# Minibinder edits against a TlpA disulfide reductase family protein

The target was a TlpA disulfide reductase family protein from Candidatus Accumulibacter.

Target sequence: MLKTTRTAPPGSRRAWLQFAMATLVTPWVFSAHADLEIGQPVQALDIELIDGTLTTADQWRSKTVIYLFWATWCPICVGEMAAYQALRNRHKSQGLELLALALDQEVSEVRAFAADVGYDFPMAMRSDAVRGAFGDIRGTPTVFIVDRRGIVGFKHLGAIAPDDLGRIVETLLEPVVPPAGQMRPSSSV

Starting binder: SDENFSFEELLQMLKDFYEKMIEDYKNGTADPKEIKREAYEIYRKIKANGYSIPKIFAEFYEWALQ

All structures here were modelled, so every effect on binding is a prediction rather than a measurement.

## Met21→Arg/Lys26→Leu/Tyr40→Asp/Pro54→Lys

In the binder's first helix, Met21 grazed target Ala20 and Lys26 lay against target Trp16. Tyr40, in the second, touched target Trp73, and Pro54, in the third, touched target Phe113, Asp116 and Val117.

The mutant brought a large predicted gain and became the baseline for further edits. The binder shifted, with Leu26 still on target Trp16, Lys54 along target Val117 and Tyr119, and neither Arg21 nor Asp40 in steady contact. Binder Lys36 gained a salt bridge to target Glu109. The repositioning may have helped, but no single edit could be credited.

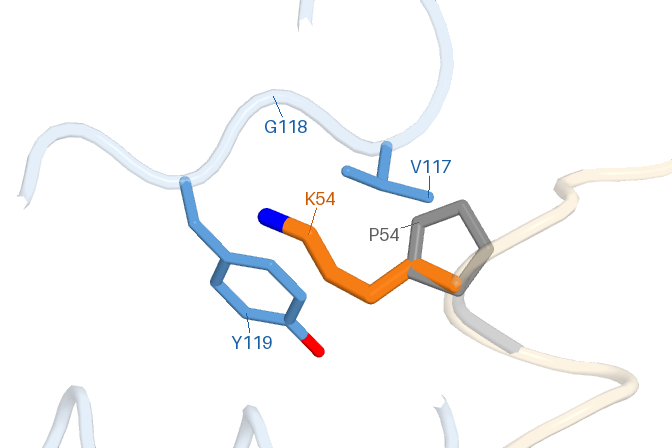
Pro54→Lys near target Val117 and Tyr119, with the old binder laid onto the new pose; the old side chain is gray, the new one orange and target residues blue. In every panel, a dashed line is a polar contact in that particular model; the description keeps to bonds found in a majority of the models.

## Lys36→Met

Lys36, in the binder's second helix, rested on target Trp73 while pairing with target Glu109.

The result was a large predicted loss, with no reliable placement of the binder. Methionine offers a similar hydrocarbon stretch but no charge, so the salt bridge probably mattered.

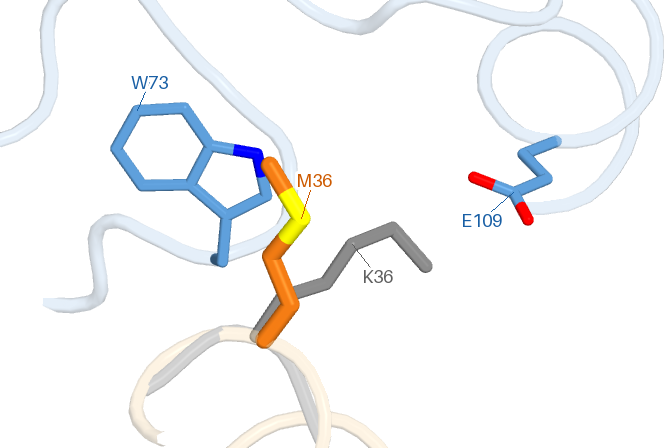
Lys36→Met near target Trp73 and Glu109, overlaid on the earlier pose.

## Tyr61→Phe

Tyr61, in the binder's third helix, touched target Ile76, Gly79 and Glu80 and hydrogen-bonded to the backbone of target Ile160.

This mutant was predicted to bind more tightly and became the baseline. Phe61 kept the packing and added target Ala159 and Pro162. Without its hydroxyl, the ring apparently settled better against these nonpolar neighbours.

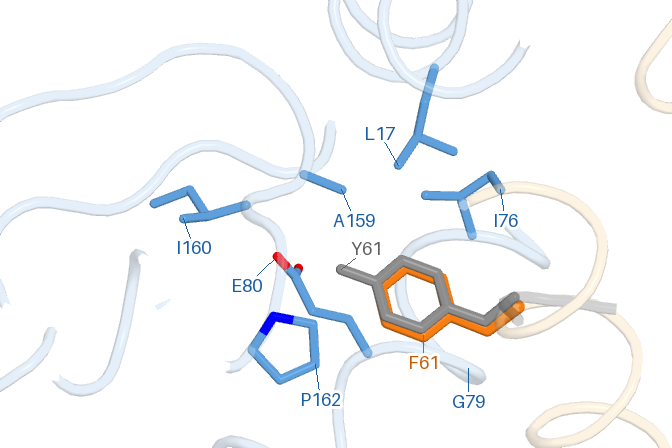
Tyr61→Phe among target Ile76, Gly79, Glu80, Ala159 and Pro162.

## Tyr18→Trp/Glu23→Trp/Leu65→Ile

Binder Tyr18 hydrogen-bonded to the backbone of target Trp16 and Leu17 and packed against target Leu17, Met21 and Ile76. Binder Glu23 had no steady partner, and Leu65 touched target Ala161.

The modelled interface deteriorated sharply. The binder moved, taking Trp18 to target Trp73 and Pro75 and Trp23 to target Leu2, while Ile65 made little contact. Binder Leu14 and Phe17 left target Pro75, possibly displaced by the larger ring at 18.

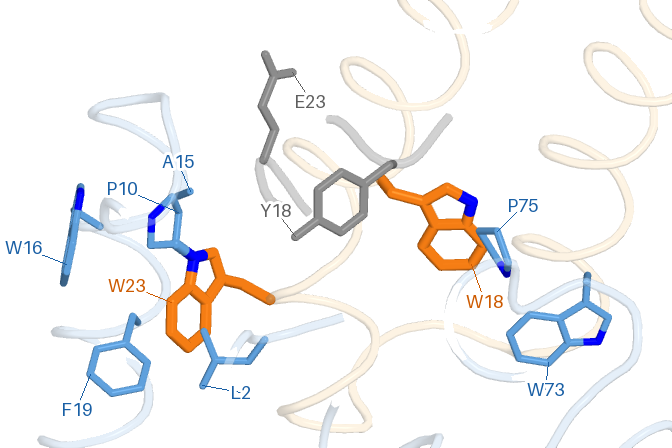
Tyr18→Trp/Glu23→Trp with target Leu2, Trp16, Trp73 and Pro75.

## Asp40→Phe

Binder Asp40 had no steady contact with the target.

The edit was computed to be unfavorable. Phe40 reached target Trp73, but binder Lys36 lost its salt bridge to target Glu109, which suggested that the ring disturbed a more useful interaction.

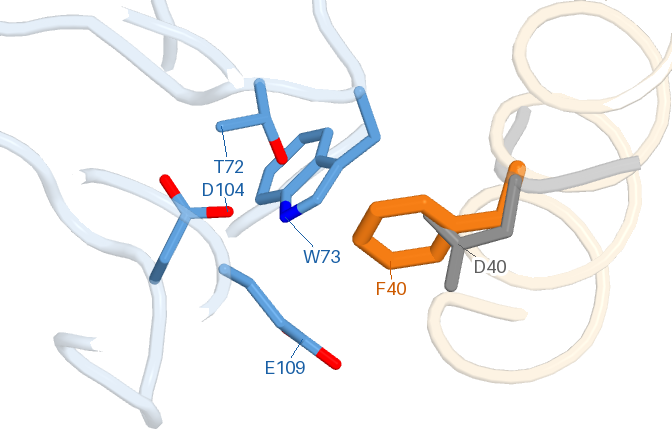
Asp40→Phe near target Trp73 and Glu109.

## Leu14→Met/Tyr18→Val/Phe57→Tyr/Phe61→Arg

Binder Leu14 and Phe57 both touched target Pro75, with Phe57 also on target Val78. Binder Tyr18 bonded to the backbone at target Trp16 and Leu17, and Phe61 sat between target Ile76 and Pro162.

The mutant was a far poorer predicted binder. Tyr57 kept its contacts, but Met14 loosened and Val18 disengaged. Arg61 formed a salt bridge with target Glu80 while giving up target Ile76, Ala159 and Pro162. The lost nonpolar packing likely outweighed that bridge.

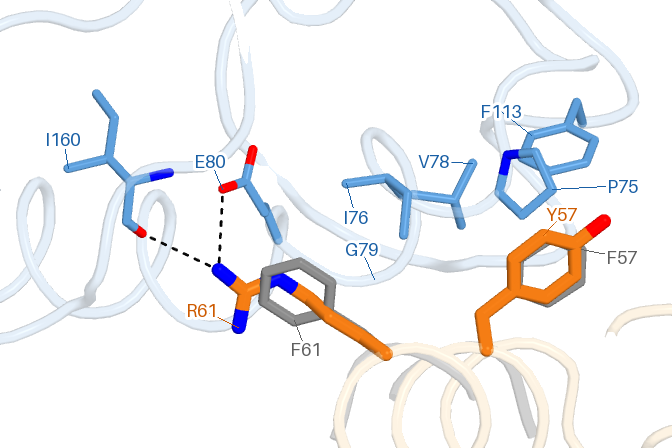
Phe57→Tyr/Phe61→Arg with target Pro75, Val78, Glu80 and Ile160.

## Tyr18→Thr/Glu23→Tyr/Tyr25→Gln/Lys54→Ala

Binder Tyr18 bonded to the target backbone, Glu23 was free, and Tyr25 covered target Trp16, Phe19 and Thr23. Binder Lys54 ran along target Val117, Gly118 and Tyr119.

A predicted loss followed. Thr18 and Ala54 only brushed the target, and Tyr23 and Gln25 found no steady partner. Shortening several contacting side chains at once probably left too little packing.

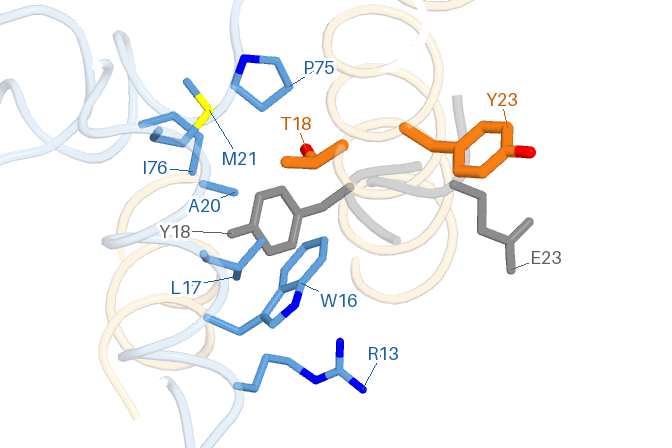
Tyr18→Thr/Glu23→Tyr near target Trp16, Leu17, Pro75 and Ile76.

## Ala39→Trp/Tyr43→Thr/Phe60→Met

Binder Ala39 faced target Trp73. Binder Tyr43 packed against target Phe113 and hydrogen-bonded to target Asp116, while Phe60 covered target Pro75 and Ile76.

Predicted binding became much weaker. In a shifted pose, Trp39 touched target Trp73 and Pro75, Thr43 lost its partners, and Met60 kept only target Pro75. Both crowding at 39 and the removal of two rings could have contributed.

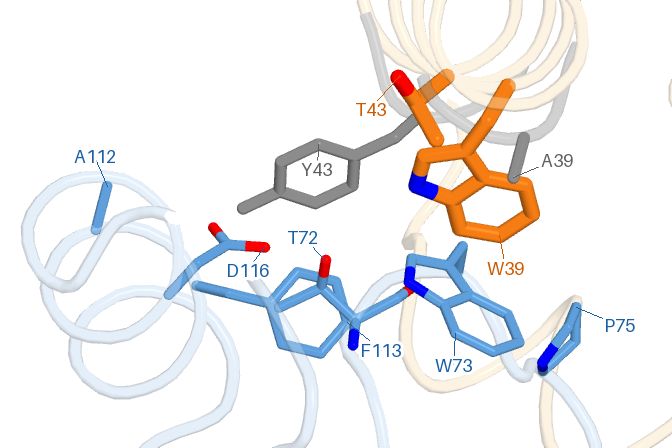
Ala39→Trp/Tyr43→Thr with target Trp73, Pro75, Phe113 and Asp116.

## Glu19→Val/Tyr43→Phe/Leu65→His

Binder Glu19 skimmed target Arg13, Tyr43 hydrogen-bonded to target Asp116, and Leu65 lay on target Ala161.

These edits were computed to be strongly unfavorable, and the complex had no dependable pose. Phe43 lacked the hydroxyl for that bond and His65 brought polarity to a nonpolar contact, but the cause remained unresolved.

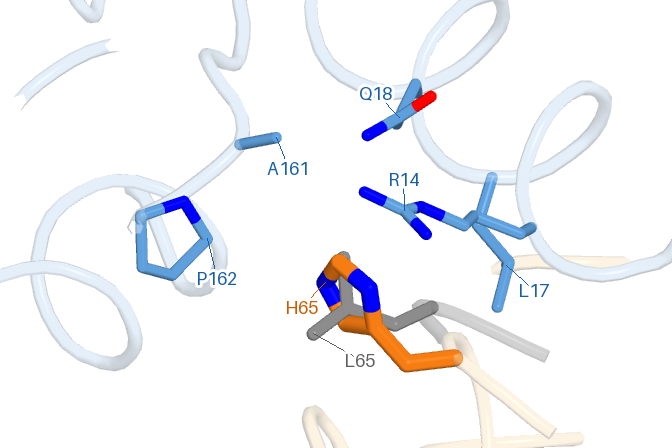
Leu65→His near target Arg14, Leu17, Ala161 and Pro162.

## Ala48→Lys

Ala48, in the binder's second helix, made no lasting contact with the target.

The mutant was predicted to bind more weakly. Lys48 also stayed clear of the target, so the contacts offered no explanation.

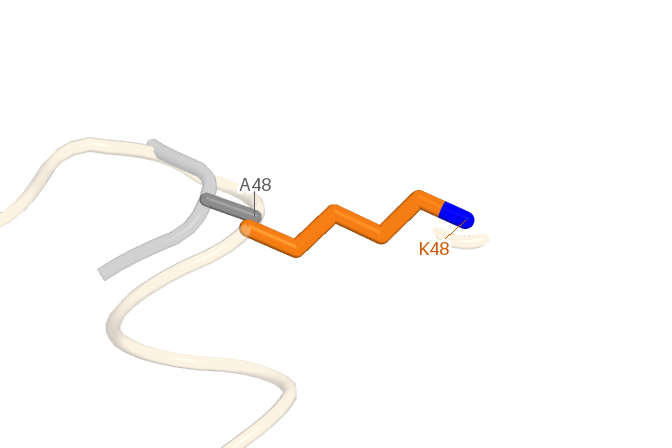
Ala48→Lys, with no target residue close enough to draw.

## Tyr25→His/Pro32→Ala/Phe61→Leu

Binder Tyr25 touched target Trp16, Phe19 and Thr23, and Pro32 had no partner. Binder Phe61 spanned the patch from target Ile76 to Ala159 and Pro162.

The modelled interface deteriorated. His25 and Ala32 made no steady contact, and Leu61 no longer reached target Ala159 or Pro162. Leucine may have been too small for that patch, though it was not tested alone.

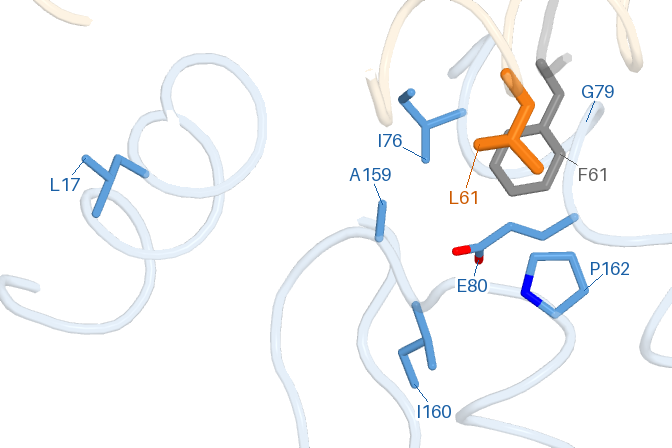
Phe61→Leu among target Ile76, Glu80, Ala159 and Pro162.

## Arg21→Leu/Glu23→Lys/Ala64→Pro

Binder Arg21 now lay against target Leu24, Glu23 was free, and Ala64 shared a backbone hydrogen bond with target Arg14.

The predicted loss was large, and the binder could not be placed with confidence. Proline lacks a backbone NH and tends to break helices, making Pro64 a plausible but unproven cause.

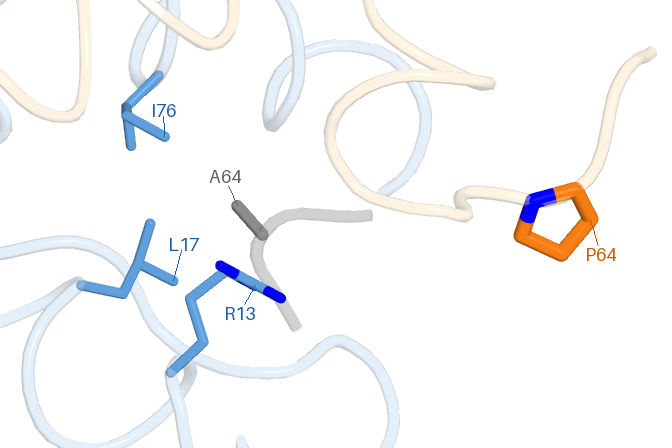
Ala64→Pro near target Arg13, Leu17 and Ile76, overlaid on the earlier pose.

## Tyr25→Ala/Ala58→Glu/Gln66→Glu

Binder Tyr25 covered target Trp16, Phe19 and Thr23. Binder Ala58 grazed target Gly79, and the terminal Gln66 lay loosely by target Ser12, Arg13 and Arg14.

This was a better predicted binder, and it became the baseline. Glu58 packed against target Ala82 and hydrogen-bonded to target Tyr119, while Glu66 formed a salt bridge with target Arg13. Ala25 made little contact, but the pose shifted, bringing binder Glu19 onto target Trp16 and binder Ile22 onto target Phe19. The new polar pairs and this repacking may together have outweighed the missing ring.

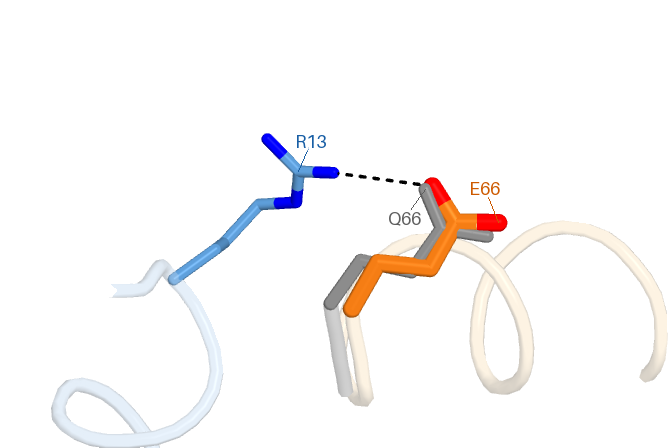
Gln66→Glu beside target Arg13.

## Asp40→Phe with Ala25, Glu58 and Glu66 present

In this baseline, binder Asp40 sat close to target Glu109, a like charge.

Replacing it gave a large predicted loss. Phe40 again touched target Trp73, but the binder shifted and its Phe17 left target Met21 and Pro75. Any relief of repulsion seemed to be outweighed by lost packing elsewhere.

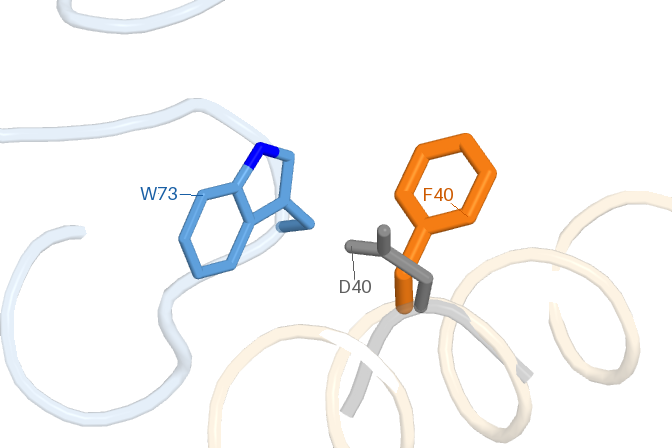
Asp40→Phe beside target Trp73, with the old binder laid onto the new pose.

## Arg21→Glu/Ala30→Leu/Ala39→Lys/Phe57→Lys

Binder Arg21 touched target Met21, Ala30 skimmed target Ala22, and Ala39 faced target Trp73. Binder Phe57 lay against target Pro75, Val78 and Phe113.

The mutant was predicted to bind far more weakly. It adopted a different pose, with Glu21 at target His156, Leu30 on target Ile38, Lys39 at the backbone of target Leu157, and Lys57 unpaired. Placing charges at two nonpolar contacts probably undermined the original site.

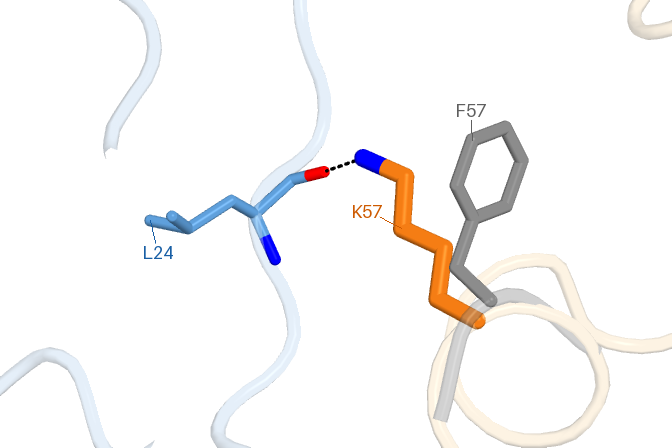
Phe57→Lys near target Leu24, with the old binder laid onto the new pose.

## Ala39→Tyr/Ile53→Pro/Glu66→Gln

Binder Ala39 touched target Trp73, Ile53 packed against target Asp116 and Val117, and Glu66 paired with target Arg13.

The modelled interface deteriorated greatly. Tyr39 packed on target Trp73 and hydrogen-bonded to the backbone of target Thr72, but binder Ile35 lost its contact with that tryptophan. Pro53 and Gln66 only brushed their partners, so reduced packing and the missing salt bridge may both have counted.

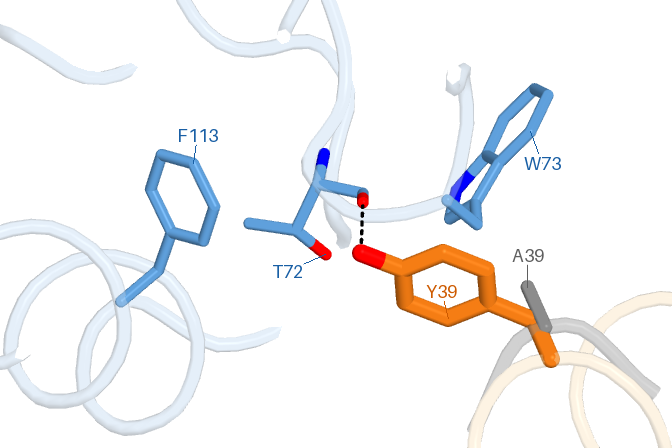
Ala39→Tyr with target Thr72, Trp73 and Phe113.

## Ala39→Tyr

Binder Ala39 presented just a methyl group to target Trp73.

On its own, the edit was computed to be unfavorable. Tyr39 bonded to the backbone of target Thr72 and also reached target Pro75, but the pose shifted and binder Tyr18, Glu19 and Ile22 left target Trp16. The added bulk apparently cost contacts along the first helix. The loss was smaller than in the preceding mutant, implicating Pro53, Gln66 or both there.

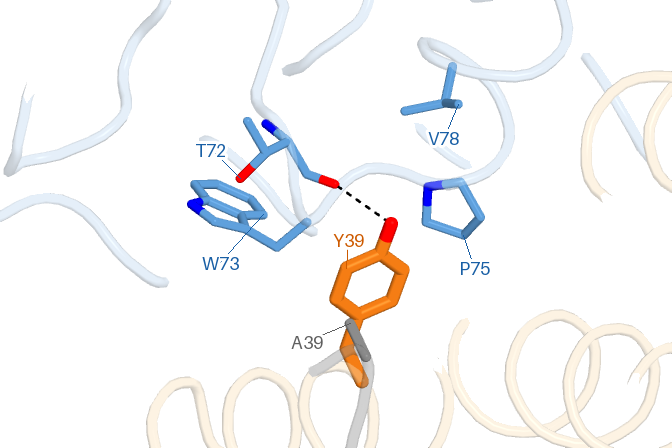
Ala39→Tyr with target Thr72, Trp73, Pro75 and Val78.

## Overall design and target preferences

The best design carried Met21→Arg/Tyr25→Ala/Lys26→Leu/Tyr40→Asp/Pro54→Lys/Ala58→Glu/Tyr61→Phe/Gln66→Glu. It was a far better predicted binder than the starting design, with a confidently modelled interface.

Final binder: SDENFSFEELLQMLKDFYEKRIEDALNGTADPKEIKREADEIYRKIKANGYSIKKIFEEFFEWALE

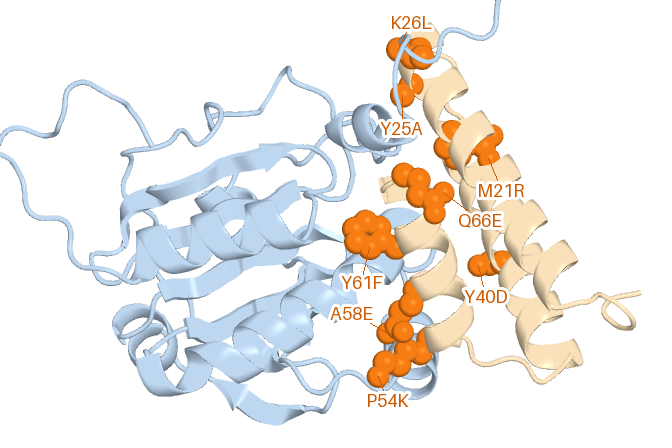
The final complex, with the target pale blue, the binder pale orange and side chains that differ from the start as orange spheres.

The predictions favored aromatic binder residues at 17, 57, 60 and 61 around target Pro75, Ile76 and Val78, with phenylalanine preferred to tyrosine at 61. Binder Tyr18, Ile22, Leu26 and Trp63 covered the region of target Trp16 and Phe19, while Ile53 and Leu65 added nonpolar packing at target Val117 and Ala161.

Around this core, they favored matched polar partners: binder Lys36 for target Glu109, Tyr43 and Lys47 for target Asp116, Glu58 for target Tyr119, and Glu66 for target Arg13. Of these, only Lys36 was tested alone.

They disfavored large rings at binder positions 39 and 40, even when these added contacts around target Trp73, and lysine at 48 for no evident reason. Mutants that replaced Tyr18 or Tyr43, put charges at 57 or 61, or introduced proline at 53 or 64 were also poorer predicted binders, although those edits always came with others.